User: The target is a bacterial YdhG-like domain-containing protein.

Target sequence: MSNKKKVDEFLEKLDHPLKKEMAALRDVIMKASPEITEDVKWGGPSFYYKGDMATFGPRVKDAAVLVFHKAEGLGAGEVLEPASKGKAYAKFRSMAEVEAKSDDLQTIVRQWMQLMDKS

Starting minibinder sequence: SKEDAQEVQNLLHRVFPNNPSGADLLWLFIEVVIEDGQERGKTNEEIIQHAERLFNQAMEEAGVSEEERRRHLREFRRLMQKLLQ

Folding the sequences together gives this model.
Amino acid sequence: MSNKKKVDEFLEKLDHPLKKEMAALRDVIMKASPEITEDVKWGGPSFYYKGDMATFGPRVKDAAVLVFHKAEGLGAGEVLEPASKGKAYAKFRSMAEVEAKSDDLQTIVRQWMQLMDKS
Amino acid sequence: SKEDAQEVQNLLHRVFPNNPSGADLLWLFIEVVIEDGQERGKTNEEIIQHAERLFNQAMEEAGVSEEERRRHLREFRRLMQKLLQ
Repeated sequence: MSNKKKVDEFLEKLDHPLKKEMAALRDVIMKASPEITEDVKWGGPSFYYKGDMATFGPRVKDAAVLVFHKAEGLGAGEVLEPASKGKAYAKFRSMAEVEAKSDDLQTIVRQWMQLMDKS
Repeated sequence: SKEDAQEVQNLLHRVFPNNPSGADLLWLFIEVVIEDGQERGKTNEEIIQHAERLFNQAMEEAGVSEEERRRHLREFRRLMQKLLQ
């Protein structure tokens, strides 16, 4: 089974009030570059470019939560909040927030790619 | 407090000794549940119940037995109550 199909099936089966927002965020991330790959890891859709970049937290029911595994050097607008162990996360509570923050999210994804290209 | 948060993290790492990255992610998601719940005006009991569901689901996915999950959830609840005071 392809990784795209694994993520498609995960989202199809997901019982989450912000499921459509997660699907929109996935599209925003994947559109940043054809070199970004996806899988289902740690209980959620996960995105990879020369290292584990970001992972959804679908167990959190109150928001669509996206964790960046290594936040050093990332930052755009008010999208990322710092977290323990050098991580950061973004919270989206509505489709309006996804739309408002999608450009900043793509900037963060491109920042990750630039950092990984230099290492 | 930072010490109380560390006690919760220590429990997570003891329960998932072979997956420290997963334990770190779980703690991060619990942090989000706390922060978002407080922003929304949820009670400490509501926040704790939500965090318990996250921990229980992670333990189920890791194959932790129901008996062990109940024991870990009792300790987790105690630590979360202390943290959120």

Expert: All structures and effects on binding here are computed predictions, not measurements.

User: What does p.Leu25Asn do? The binder's leucine, on helix 2, rests against target Trp42, Val67, His69 and Lys87.

Expert: Predicted binding is reduced, so the starting design remains the template for further changes. No reliable pose emerges, but a polar amide probably suits this largely nonpolar patch poorly.

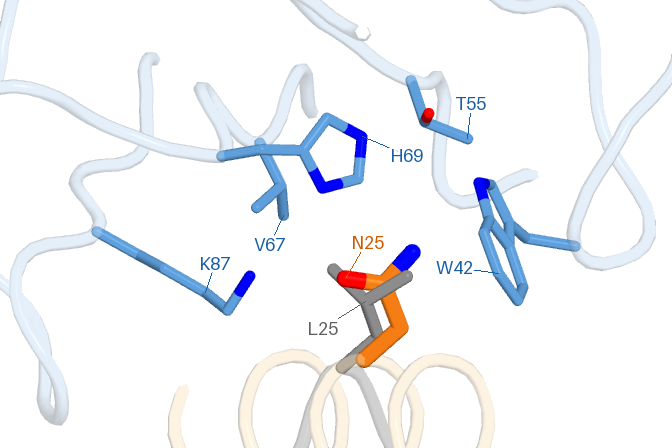
The change p.Leu25Asn, with the old side chain gray, the new one orange, and target Trp42, Val67, His69 and Lys87 blue. The close-ups each come from a single predicted structure, whose polar contacts are dashed; some don't hold up in repeat predictions, and the text doesn't count them.

User: What about p.Ser21Glu? This helix 2 serine has no stable contact with the target.

Expert: The design ranks far higher and becomes the template. Glu21 lies against target Trp42 and His69, hydrogen-bonds to His69 and forms a salt bridge with Lys87. Its length and charge plausibly engage groups that serine misses.

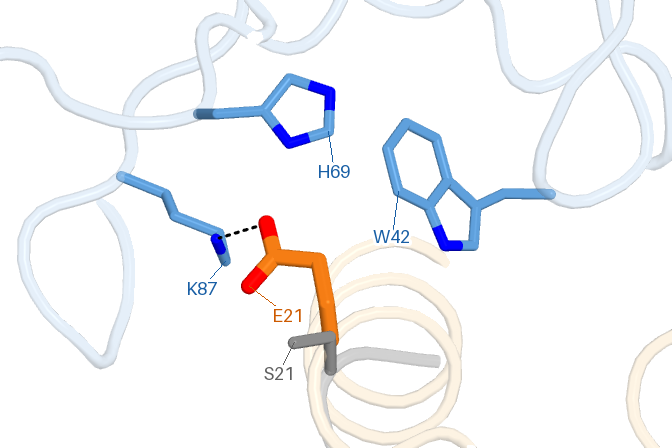
The change p.Ser21Glu beside target Trp42, His69 and Lys87.

User: And p.Leu28Ile/p.Glu39Arg, on helix 2? Leu28 touches target Val67, Ala83, Lys87 and Tyr89, while Glu39 pairs with target Lys91 and Arg93.

Expert: Predicted binding is improved, and both changes carry forward. Ile28 keeps the leucine's contacts except Tyr89, Arg39 faces like charges, and binder Leu25 gains target Thr55. These contacts do not clearly explain the gain, and this design alone cannot assign it to either change.

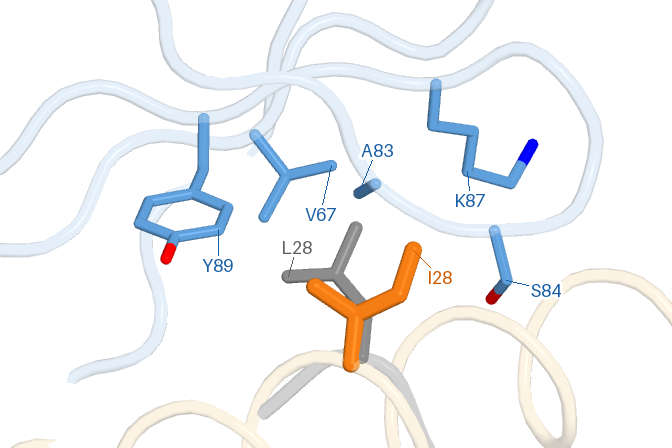
The change p.Leu28Ile among target Val67, Ala83, Lys87 and Tyr89.

User: How does p.Glu21Gln/p.Arg40His fare? Glu21 engages target Trp42, His69 and Lys87. Arg40, also on helix 2, forms a salt bridge and a backbone hydrogen bond with target Asp62, near Arg93.

Expert: It ranks lower, and the template stays. Gln21 retains only Trp42, and His40 merely grazes Arg93. Binder Ile28 and Glu31 gain contacts with target Ser84, but the polar interactions lost at either changed position may outweigh them.

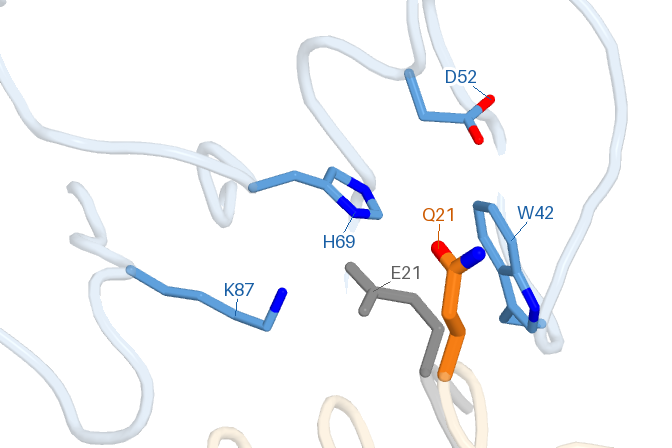
The change p.Glu21Gln near target Trp42, His69 and Lys87.

User: What happens with p.Asn19Trp? This binder loop asparagine hydrogen-bonds to target Trp42.

Expert: Predicted binding is reduced, so Asn19 stays. The new ring leans on Trp42 without the hydrogen bond, and may be too bulky for this loop position.

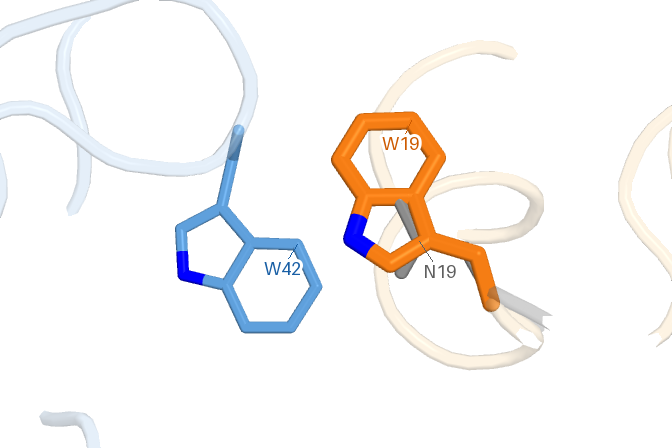
The change p.Asn19Trp next to target Trp42.

User: On binder helix 3, Leu54 touches target Arg59. What does p.Leu54Tyr do?

Expert: The design ranks lower and is set aside. Tyr54 meets target Pro58 and hydrogen-bonds to the Arg59 backbone. However, binder Phe29 and Val33 lose target Val60, and binder Leu25 loses target Thr55, suggesting that the large ring shifts helix 2 out of place.

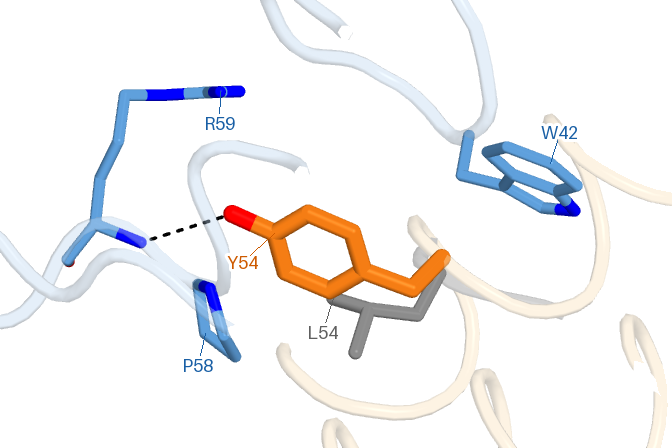
The change p.Leu54Tyr near target Pro58 and Arg59, with the old binder overlaid on the new pose.

User: And p.Leu54Val, replacing the same leucine against target Arg59?

Expert: This ranks higher and becomes the template. Val54 touches target Arg59 and Val60. Binder Trp27, Ile28 and Glu31 gain contacts with target Ser84, although binder Arg40 loses some with target Asp62. A smaller side chain may let the helices settle more snugly.

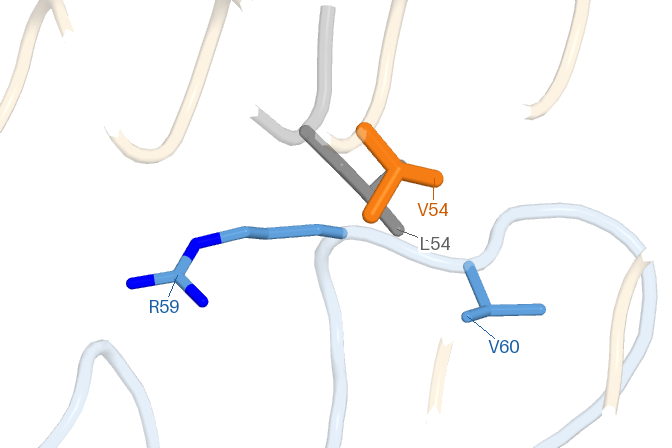
The change p.Leu54Val beside target Arg59 and Val60.

User: What about the reversal p.Arg39Glu? Binder Arg39 now pairs with target Glu81 and sits near Lys91.

Expert: Predicted binding is essentially unchanged, so Arg39 stays. Glu39 forms salt bridges with target Lys91 and Arg93 but faces Glu81, so either charge meets both attraction and repulsion. This hints that p.Leu28Ile drove the earlier joint gain, though the template has since changed.

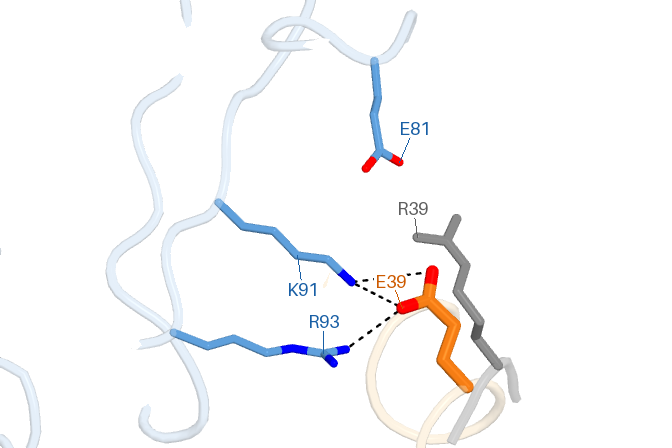
The change p.Arg39Glu among target Glu81, Lys91 and Arg93.

User: What follows from p.Leu25Gly? The leucine now contacts target Trp42, Thr55, Val67, His69 and Lys87.

Expert: Predicted binding is greatly reduced, and Leu25 is kept. There is no dependable pose to inspect. Glycine probably leaves this patch unfilled and may also destabilize helix 2.

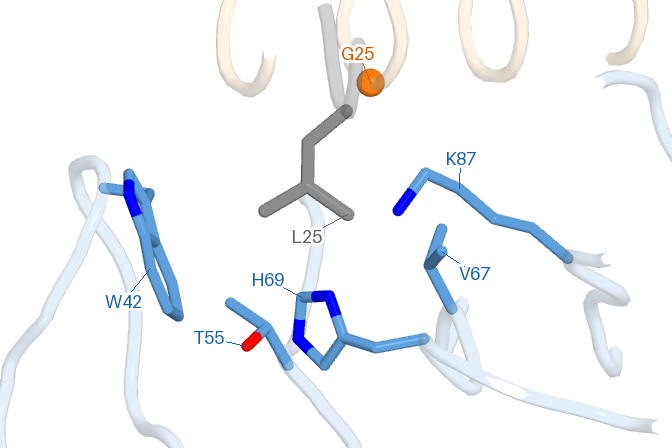
The change p.Leu25Gly with target Trp42, Thr55, Val67, His69 and Lys87.

User: How about p.Gln57Trp? This helix 3 glutamine lies against target Arg59.

Expert: It ranks far lower, leaving the template as it is. Trp57 touches target Phe10, Pro58 and Arg59, but binder Trp27, Ile28 and Glu31 lose contacts with target Ser84. The ring likely tilts the binder, gaining local contact at the expense of the fit elsewhere.

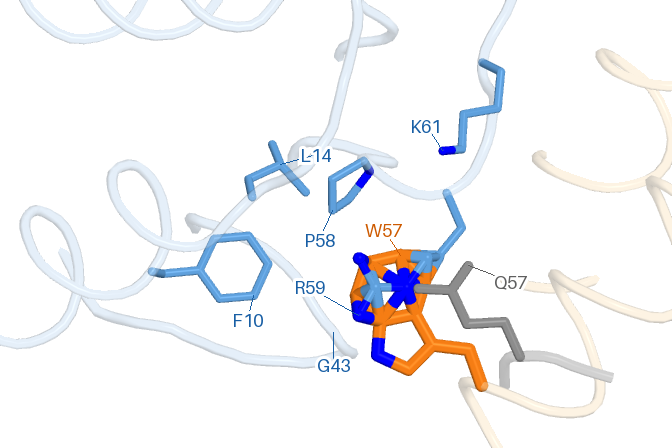
The change p.Gln57Trp near target Phe10, Pro58 and Arg59.

User: What does p.Phe29Leu/p.Glu35Asp do on helix 2? Phe29 covers target Phe56, Gly57, Val60, Val65 and Val67. Glu35 hydrogen-bonds to target Tyr89, close to Glu81.

Expert: The design ranks about level, and neither change is kept. Leu29 touches target Gly57, Arg59 and Val60, while Asp35 retains both the hydrogen bond and the like-charge neighbor. Each change preserves its chemical class, which may explain the tolerance, although opposing effects could cancel.

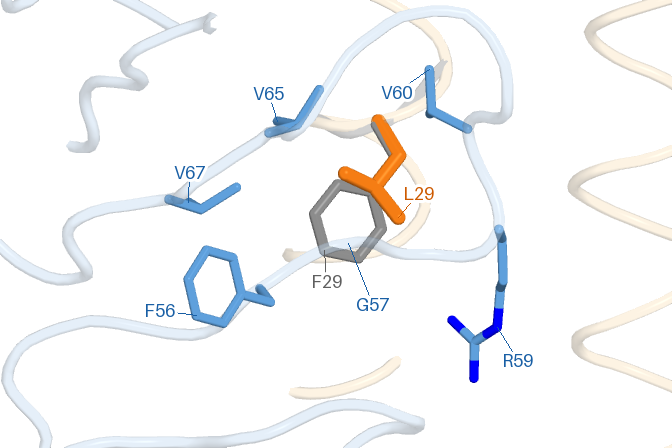
The change p.Phe29Leu with target Phe56, Gly57, Arg59, Val60, Val65 and Val67.

User: And p.Glu35Arg, replacing that glutamate beside target Tyr89 and Glu81?

Expert: Predicted binding is improved, making this the template. Arg35 gives up the Tyr89 bond for a salt bridge with Glu81 and a hydrogen bond to the backbone of target Pro82. Binder Glu31 also gains target Ala83. Turning repulsion into attraction, which aspartate cannot do here, is the likely benefit.

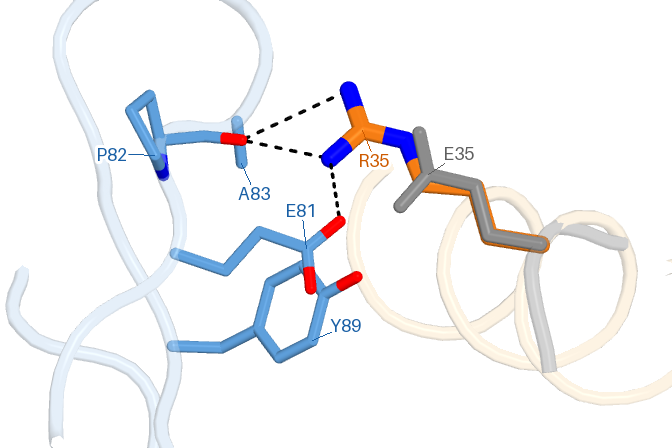
The change p.Glu35Arg among target Glu81, Pro82, Ala83 and Tyr89.

User: What about the reversal p.Glu21Ser? The glutamate still engages target Trp42, His69 and Lys87.

Expert: Predicted binding is about unchanged, and Glu21 stays. Ser21 touches only Trp42, so the contacts do not explain why glutamate matters greatly earlier and little here. Perhaps the intervening changes make the binder less dependent on it.

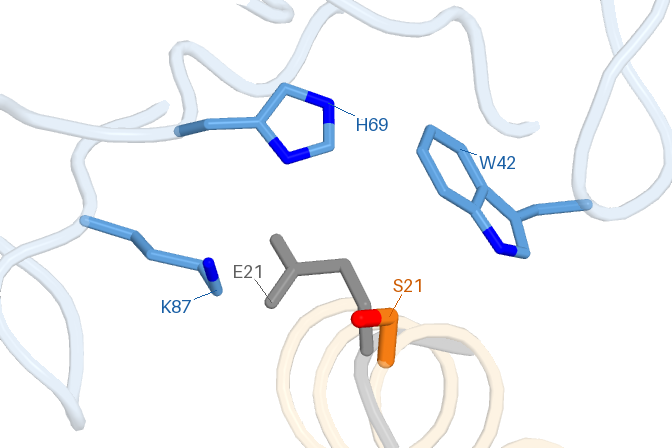
The change p.Glu21Ser beside target Trp42, His69 and Lys87.

User: Binder Val32, on helix 2, touches target Val65, Tyr89 and Lys91. How does p.Val32Ala fare?

Expert: It ranks about the same, so the template keeps valine. Ala32 retains only Tyr89, suggesting that the other contacts add little.

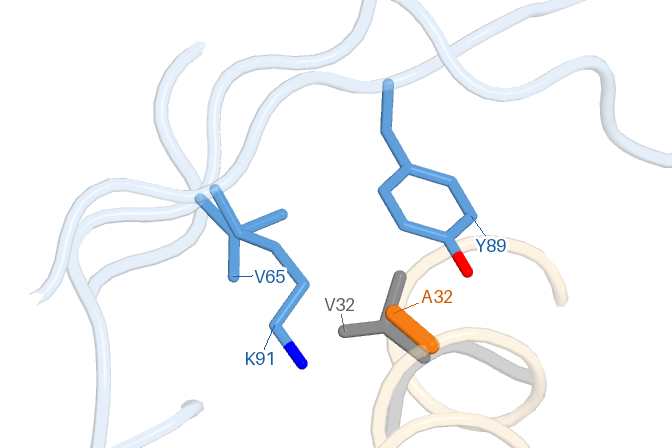
The change p.Val32Ala near target Val65, Tyr89 and Lys91.

User: And p.Arg39Lys/p.His50Met? Arg39 pairs with target Glu81 near Lys91, and His50, on helix 3, hydrogen-bonds to the backbone of target Lys61.

Expert: Predicted binding is effectively unchanged, and neither carries forward. Lys39 preserves the charge pattern, while Met50 trades the hydrogen bond for contact with target Asp62. Binder Lys42 gains a salt bridge to Asp62, and binder Phe29 loses target Val60, so gains and losses may balance.

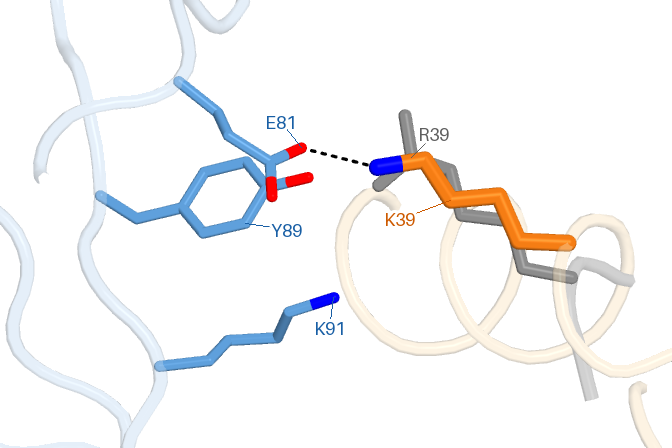
The change p.Arg39Lys with target Glu81, Tyr89 and Lys91.

User: What does p.Gln57Ile do, where the glutamine rests on target Arg59?

Expert: The ranking holds about steady, and Gln57 stays. Isoleucine rests on Arg59 too. Taken with the tryptophan result, this suggests that size matters more than polarity here.

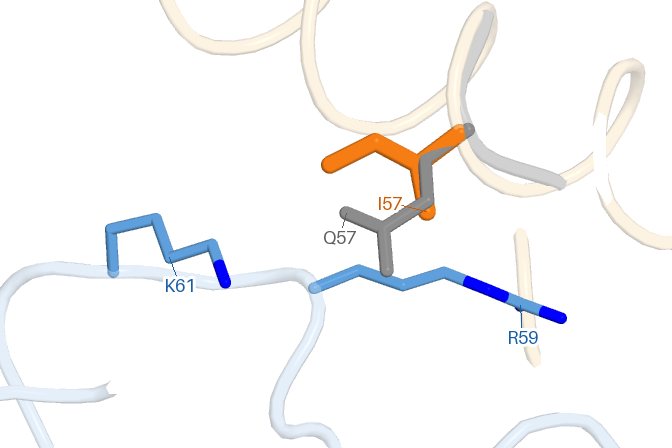
The change p.Gln57Ile beside target Arg59 and Lys61.

User: And p.Asn19Ile, at the loop residue that hydrogen-bonds to target Trp42?

Expert: Predicted binding is roughly unchanged, so the template stands. Ile19 makes no lasting target contact. The hydrogen bond therefore seems dispensable, pointing to bulk as tryptophan's problem at this position.

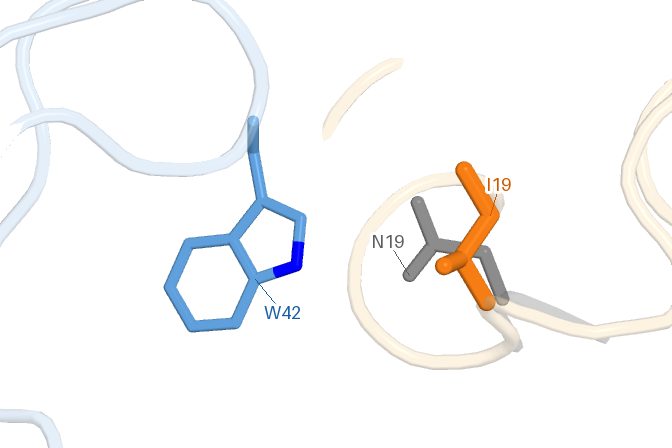
The change p.Asn19Ile near target Trp42.

User: Which design ranks highest overall?

Expert: The one carrying p.Ser21Glu/p.Leu28Ile/p.Glu35Arg/p.Glu39Arg/p.Leu54Val. It ranks far above the start, and its interface is predicted with confidence.

Its sequence: SKEDAQEVQNLLHRVFPNNPEGADLLWIFIEVVIRDGQRRGKTNEEIIQHAERVFNQAMEEAGVSEEERRRHLREFRRLMQKLLQ

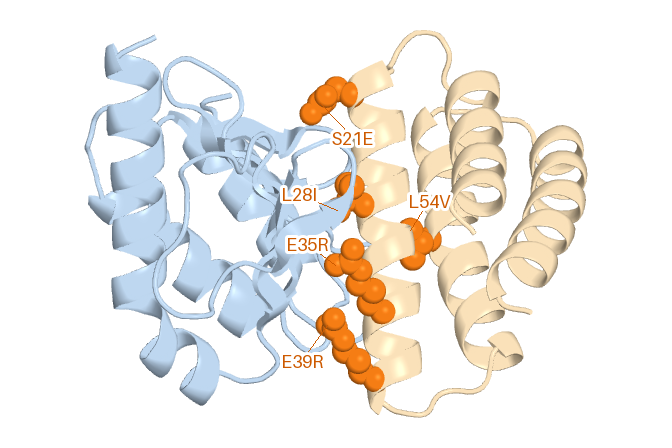
The whole final complex, with the target pale blue, the binder pale orange and side chains that differ from the start as orange spheres.

User: What does this target want from a binder?

Expert: The predictions favor an interface carried by binder helix 2, with leucine at 25 filling the patch around target Trp42 and Val67. Nonpolar residues at binder 28 and 29 extend that surface, with isoleucine possibly preferred at 28, while 32 tolerates alanine.

Around this core, they favor arginine at binder 35 facing target Glu81. Glutamate at binder 21 suits target His69 and Lys87, though its benefit depends on the template, and binder 39 accepts either charge. On helix 3, they favor compact valine at 54 and a moderately sized residue at 57, beside target Arg59.

They disfavor asparagine or glycine at binder 25, the pair p.Glu21Gln/p.Arg40His, and large aromatics at 19, 54 and 57. On helix 3, such rings appear to cost helix 2 its contacts with target Val60 or Ser84.